User: What surface does this nanobody cover on its target, a bacterial cache domain-containing protein?

Target: MNKAADLINRKGKEAFQEFRVKGSEWFHGTTYLFVYDMNSKVLLNPAFPAREGTMVTGQKDANGKLFHDALIETAADKGSGWVDYMFPKPGQSTPSHKWTYVKSVKIDGEAGLVGSGFYPD

Starting binder: QVQLVESGGGLVQAEGSLRLSCLVSGDTFSRSLLGWYRQAPGKQREFVARITPNGVPTYADSVRGRFTISKDNSKKTLYLQMGSLQPEDTAVYYCRLIYFESYWGQGTQVTVSS

In silico complex, binder last:
Amino acid sequence: MNKAADLINRKGKEAFQEFRVKGSEWFHGTTYLFVYDMNSKVLLNPAFPAREGTMVTGQKDANGKLFHDALIETAADKGSGWVDYMFPKPGQSTPSHKWTYVKSVKIDGEAGLVGSGFYPD
Amino acid sequence: QVQLVESGGGLVQAEGSLRLSCLVSGDTFSRSLLGWYRQAPGKQREFVARITPNGVPTYADSVRGRFTISKDNSKKTLYLQMGSLQPEDTAVYYCRLIYFESYWGQGTQVTVSS
């Protein structure tokens, strides 16, 4: 996670092209990076590309958790931390339990966050 | 350094209304995620409402339809209009600014009597 955050802080959105490379350290199996801005706009999601450019404010997971908001709050409160929620695995529509680590980043001078998670099941 | 100062708390009768304000110093107000939280005695602090930099609000289920969050970027002021107040709304209300890091106000007491 620190390596990804350092790349974003140095290169801004230019860092995203290497994060999209399937088979790379950044995108393989159920592992991928995602990035939000402070409006909860999805700036990067290579596993679910149709979500990029959408605003996810107020969206709840299958258990009613405001998980996008929880991700932003965790990054803001501690700079980094873990959040769990229900979200589909790449290529699936049925939600699975997911643990995500998020970290605050600067994206071309604006605040945001980068996240990556795993599915314990 | 960002400073947040809440005002507008007080004692109000049930079914009454109250408007909270939060004056924010610094130059990140318009680009920040802003919110209201509350803490009742003996309870953990809980989310009340949040507003994005471009003005999209989100509410806790317990206040949806009764409370309205808003902001005035030119005055660097965050607002919470509270209507149909009930005794369970009694708490210290805190404003919060999130940009690169989180800042909290010191809180304002709201007490709703029957």

Expert: It covers a target helix bearing acidic Asp69, Glu73 and Asp77, strands around Ser104 and Ala111, and loops around Met38 and Thr57. Numbering runs sequentially along each chain, without an antibody scheme. All structures and binding changes here are computed, not measured.

User: Call the best binder so far the parent, and let each step swap residues in it. Suppose it has lysine in place of Glu101. Does it become a poorer binder?

Expert: No, it is predicted to be a far better one, and becomes the parent. Either side chain at this CDR3 position only grazes target Ala76. Nearby, the loop trades some packing for hydrogen bonds to target Ser104 and Ala111. Reversing the charge plausibly suits the acidic helix, although no salt bridge forms.

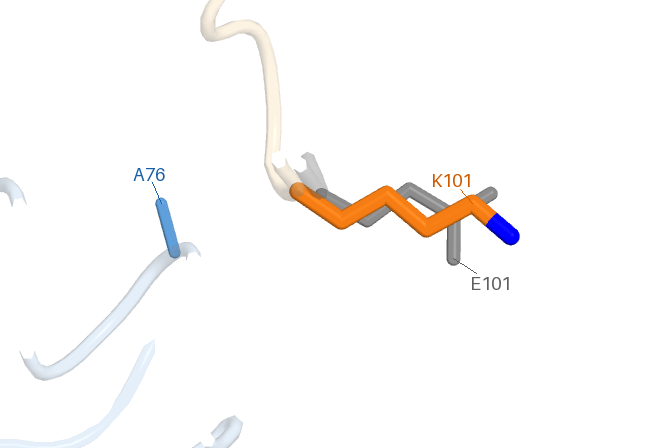
Lysine in place of Glu101 beside target Ala76, with the old side chain gray, the new one orange and the target blue. These views use one predicted model apiece and draw its polar contacts as dashes; a bond that most other predictions lack is treated as absent in the text.

User: Does histidine in place of Thr52, with phenylalanine in place of Pro53, weaken the interaction?

Expert: Yes, the predicted interaction weakens greatly. In the parent's CDR2, Thr52 rests against target Asn39 and Thr57, and Pro53 against target Met38 and Asn39. The variant cannot be placed reliably, so crowding by the larger rings is only a guess.

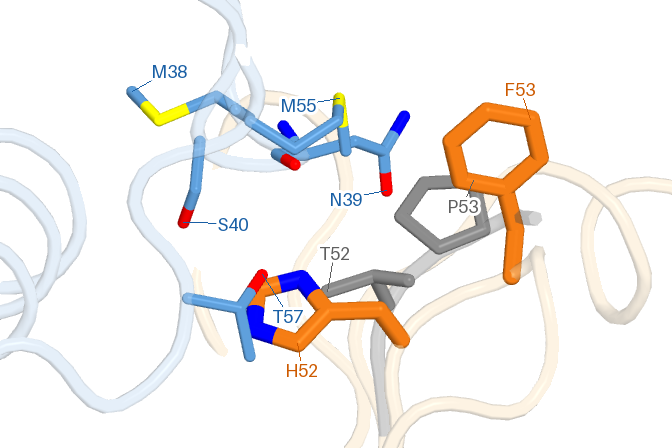
Histidine in place of Thr52 and phenylalanine in place of Pro53, with target Met38, Asn39 and Thr57.

User: Hypothetically, would leucine in place of Phe100 make binding worse or better?

Expert: Neither, by prediction, so the parent stays. This CDR3 residue keeps its backbone hydrogen bond to target Ser104 and its contact with target Lys106, while its other packing shifts from target Ser104 and Val105 to Ala111. The ring appears dispensable.

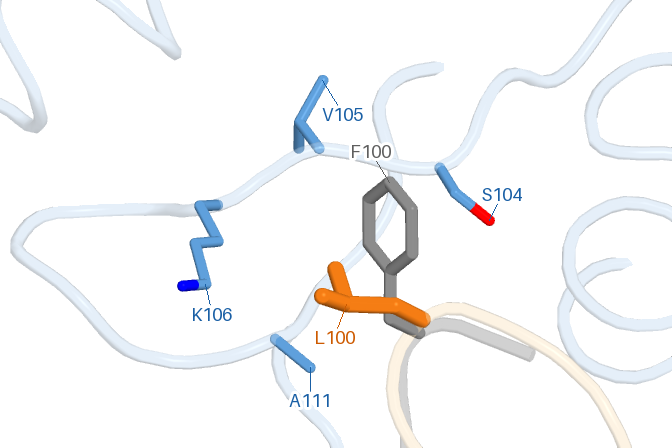
Leucine in place of Phe100, with target Ser104, Val105, Lys106 and Ala111.

User: Is binding lower or higher with tryptophan in place of Tyr99 and leucine in place of Phe100?

Expert: Predicted binding is higher, and both swaps enter the parent. Tyr99 hydrogen-bonds to target Glu110 and the Ala111 backbone; tryptophan gives up those bonds and lies across target Lys106, Glu110 and Ala111. Since leucine alone changes little, the broader ring probably supplies the gain.

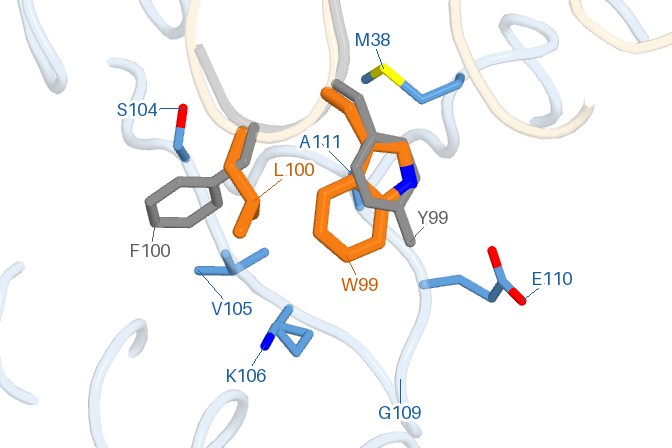
Tryptophan in place of Tyr99 and leucine in place of Phe100, with target Ser104, Lys106, Glu110 and Ala111.

User: Should tyrosine in place of Pro53 and leucine in place of Asn54 go into affinity maturation?

Expert: No, they are predicted to undermine binding severely. The backbone hydrogen bond to target Asn39 passes from binder position 54 to 53, which loses target Met38, and the leucine lies against target Met55. Binder Leu100 also loses its bond to target Ser104, suggesting a disturbance that reaches CDR3.

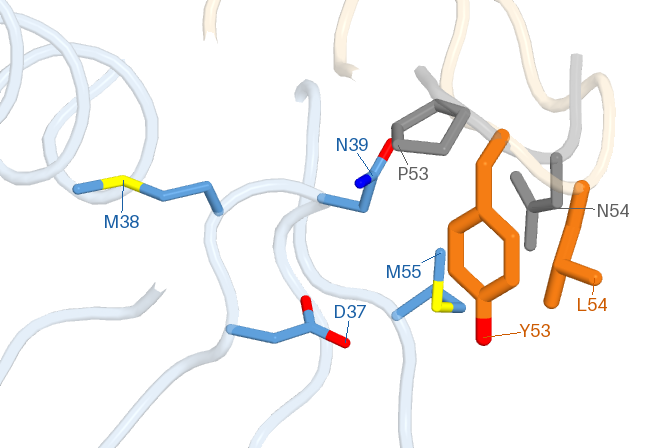
Tyrosine in place of Pro53 and leucine in place of Asn54, with target Met38, Asn39 and Met55.

User: Suppose it has tryptophan in place of Asn54 and arginine in place of Trp99. Is it a poorer binder?

Expert: Yes, a far poorer one in the prediction, with no dependable pose. The swaps replace the residue bonded to target Asn39 and the ring covering target Lys106, Glu110 and Ala111. Either could be responsible.

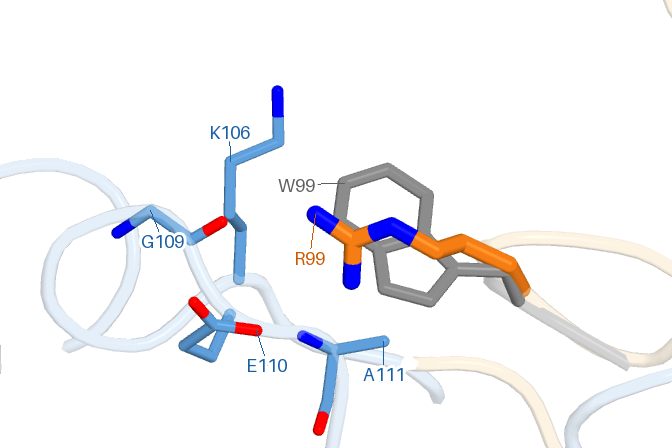
Arginine in place of Trp99, overlaid on the parent's pose, with target Lys106, Glu110 and Ala111.

User: Does glutamate in place of Lys101 weaken the interaction?

Expert: Yes, the modelled interaction weakens, so lysine stays. Both residues merely brush target Ala76, and binder Ser102 even gains packing there, so contacts do not explain the loss. As in the first step, longer-range charge effects are a reasonable inference.

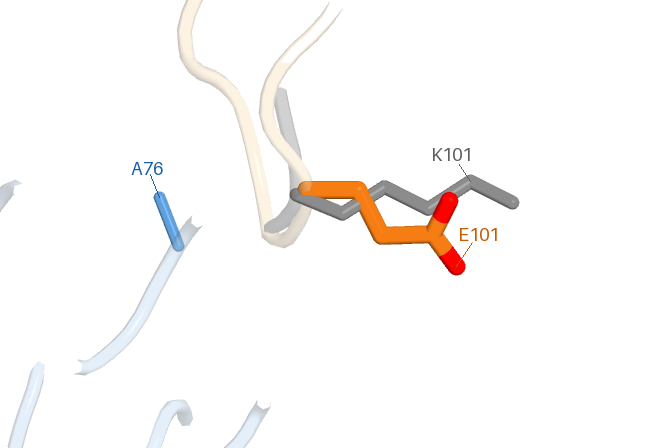
Glutamate in place of Lys101 beside target Ala76.

User: Would threonine in place of Trp99 make binding worse or better?

Expert: Much worse, as computed. Where tryptophan spans target Lys106, Glu110 and Ala111, threonine hardly reaches target Met38 and Ala111. Binder Ile98 also comes away from target Ile72. A short side chain apparently leaves too much of this surface uncovered.

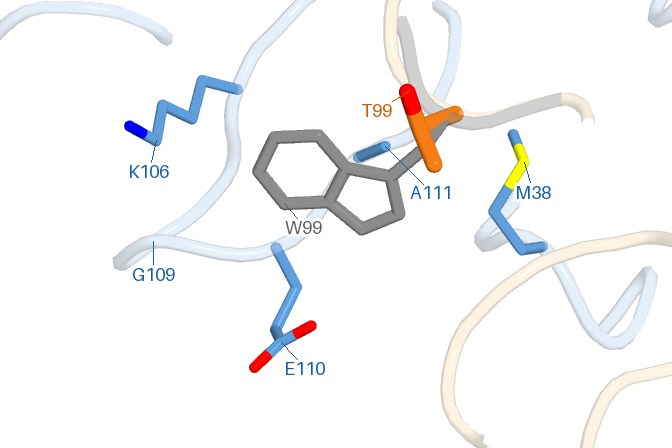
Threonine in place of Trp99, with target Met38, Lys106, Glu110 and Ala111.

User: Is binding lower or higher with alanine in place of Ser32 and tyrosine in place of Ile98?

Expert: Predicted binding is essentially the same, and the parent stands. Position 32 in CDR1 makes no lasting contact either way. In CDR3, tyrosine keeps target Ala76, exchanges target Ile72 for Met38 and Ala75, and hydrogen-bonds to target Ser104. Binder Arg96 and Ser102 lose their links to target Asp77, perhaps offsetting those gains.

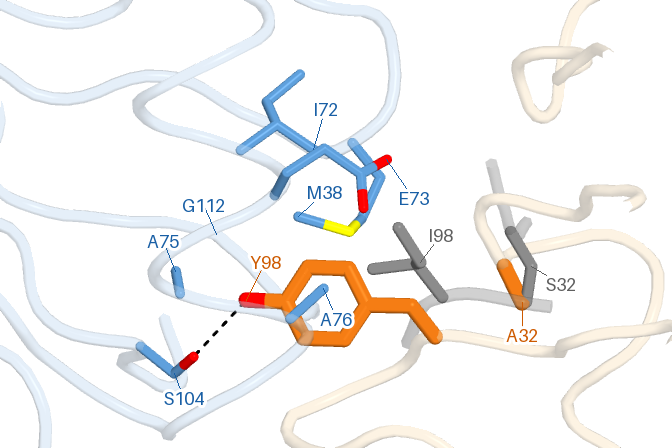
Alanine in place of Ser32 and tyrosine in place of Ile98, with target Met38, Ile72, Ala75, Ala76 and Ser104.

User: Should tyrosine in place of Arg50 and isoleucine in place of Pro53 go into affinity maturation?

Expert: No, expected binding falls sharply, and the pose is uncertain. Arg50 in CDR2 forms salt bridges with target Asp69 and Glu73, which neutral tyrosine cannot reproduce. Replacing the proline against target Met38 and Asn39 may also contribute.

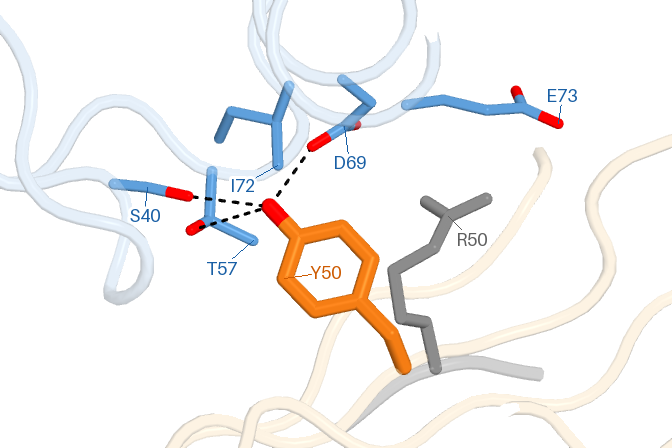
Tyrosine in place of Arg50, with target Asp69, Ile72 and Glu73.

User: Suppose it has phenylalanine in place of Arg96. Does it bind more poorly?

Expert: Yes, far more poorly by prediction, and no convincing complex emerges. Arg96 in CDR3 lies against target Glu73 and pairs its charge with target Glu73 and Asp77. An uncharged ring probably leaves those acids poorly compensated.

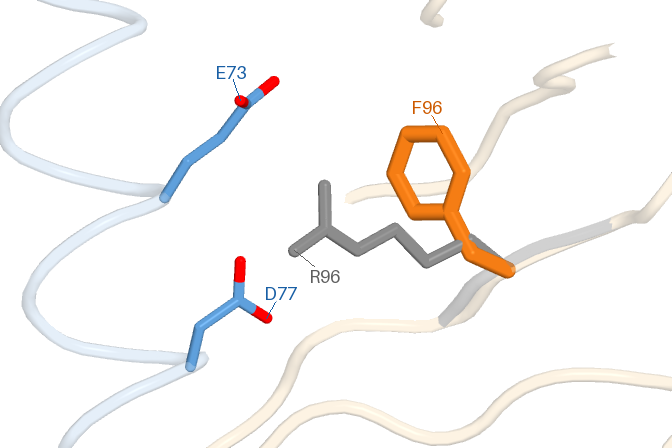
Phenylalanine in place of Arg96, overlaid on the parent's pose, with target Glu73 and Asp77.

User: Does asparagine in place of Pro53, with tyrosine in place of Asn54, weaken the interaction?

Expert: Yes, the computed interaction weakens. The new asparagine takes over the backbone bond to target Asn39 but lacks proline's contact with target Met38, while tyrosine meets target Lys41 and Met55. Despite new hydrogen bonds elsewhere, CDR3 loses contacts with target Ile72 and Ser104, which may outweigh them.

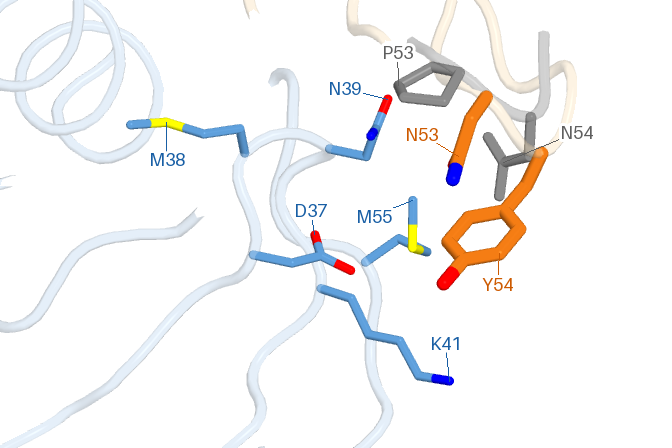
Asparagine in place of Pro53 and tyrosine in place of Asn54, with target Met38, Asn39, Lys41 and Met55.

User: Would valine in place of Leu33 and arginine in place of Ser102 make binding worse or better?

Expert: Far worse, according to the prediction. In the parent, Leu33 in CDR1 skims target Met38 and Ile72, while Ser102 in CDR3 hydrogen-bonds to target Ala76 and Asp77. Valine may be too short or arginine too bulky, but no trustworthy pose is available to tell.

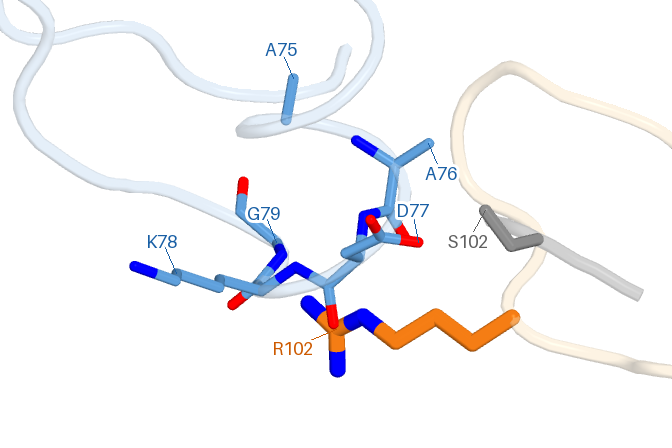
Arginine in place of Ser102, overlaid on the parent's pose, with target Ala76, Asp77 and Lys78.

User: Is binding lower or higher with methionine in place of Leu100?

Expert: Neither, as modelled, so leucine remains. Methionine retains the backbone bond to target Ser104 and the packing against target Lys106 and Ala111. It also leans on target Ser104 and Val105, to no evident benefit.

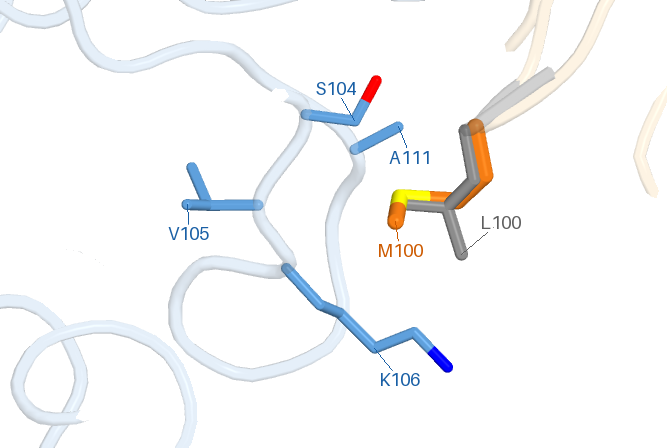
Methionine in place of Leu100, with target Ser104, Val105, Lys106 and Ala111.

User: Should proline in place of Arg96 go into affinity maturation?

Expert: No, it is expected to damage binding badly, and the binder's placement is unresolved. Proline may distort the backbone, but phenylalanine also fares poorly here, so the likelier shared cause is losing the salt bridges to target Glu73 and Asp77.

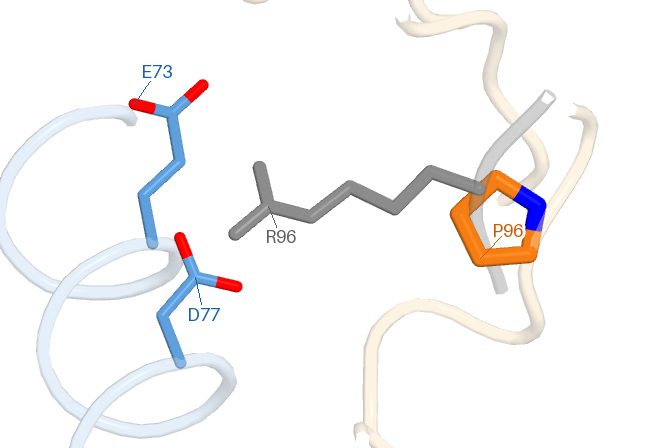
Proline in place of Arg96, with target Glu73 and Asp77.

User: Suppose it has isoleucine in place of Leu33 and tyrosine in place of Ile98. Is it a poorer binder?

Expert: No, it is predicted to be a better one, and becomes the parent. Isoleucine settles against target Met38 and Ile72, which leucine only skims. Tyrosine leaves target Ile72, contacts target Met38, Ala75, Ala76 and Leu113, and hydrogen-bonds to target Ser104, while binder Arg96 loses its bridge to target Asp77. The same tyrosine brings no gain alongside binder Ala32, so isoleucine may complement it by covering the vacated spot, though neither swap is tested alone.

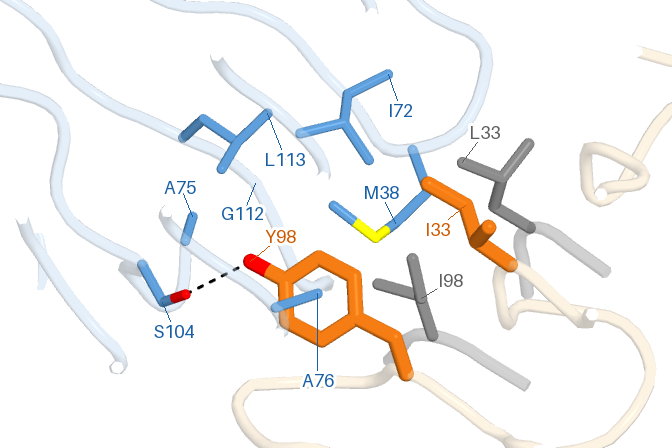
Isoleucine in place of Leu33 and tyrosine in place of Ile98, with target Met38, Ile72, Ala76, Ser104 and Leu113.

User: Which design is best overall?

Expert: This latest parent, carrying Ile33, Tyr98, Trp99, Leu100 and Lys101. It is predicted to bind far better than the start, with a confidently modelled interface.

Final binder: QVQLVESGGGLVQAEGSLRLSCLVSGDTFSRSILGWYRQAPGKQREFVARITPNGVPTYADSVRGRFTISKDNSKKTLYLQMGSLQPEDTAVYYCRLYWLKSYWGQGTQVTVSS

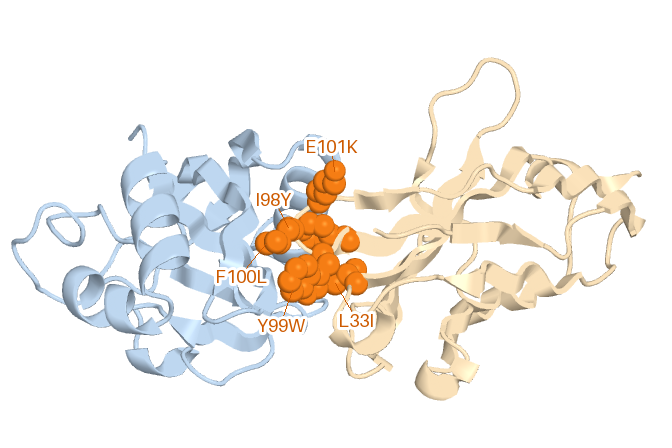
The whole final complex, with the target pale blue, the binder pale orange and side chains that differ from the start as orange spheres.

User: What does this target want from a binder?

Expert: The predictions favor positive charge toward the acidic helix: binder Arg96 against target Glu73, lysine over glutamate at binder position 101, and probably binder Arg50 against target Asp69 and Glu73. Over the strands, they favor a broad aromatic at binder position 99, while phenylalanine, leucine and methionine all serve at 100, where the backbone bonds to target Ser104. Binder Ile33 and Tyr98 together suit the hydrophobic patch around target Met38 and Ile72.

They disfavor replacing binder Arg96, shrinking Trp99, or combining Val33 with Arg102. They also favor keeping the binder's compact Pro53 and Asn54 against target Met38 and Asn39. Every step that puts bulkier residues there lowers predicted binding, though always with two swaps at once, so no single one takes the blame.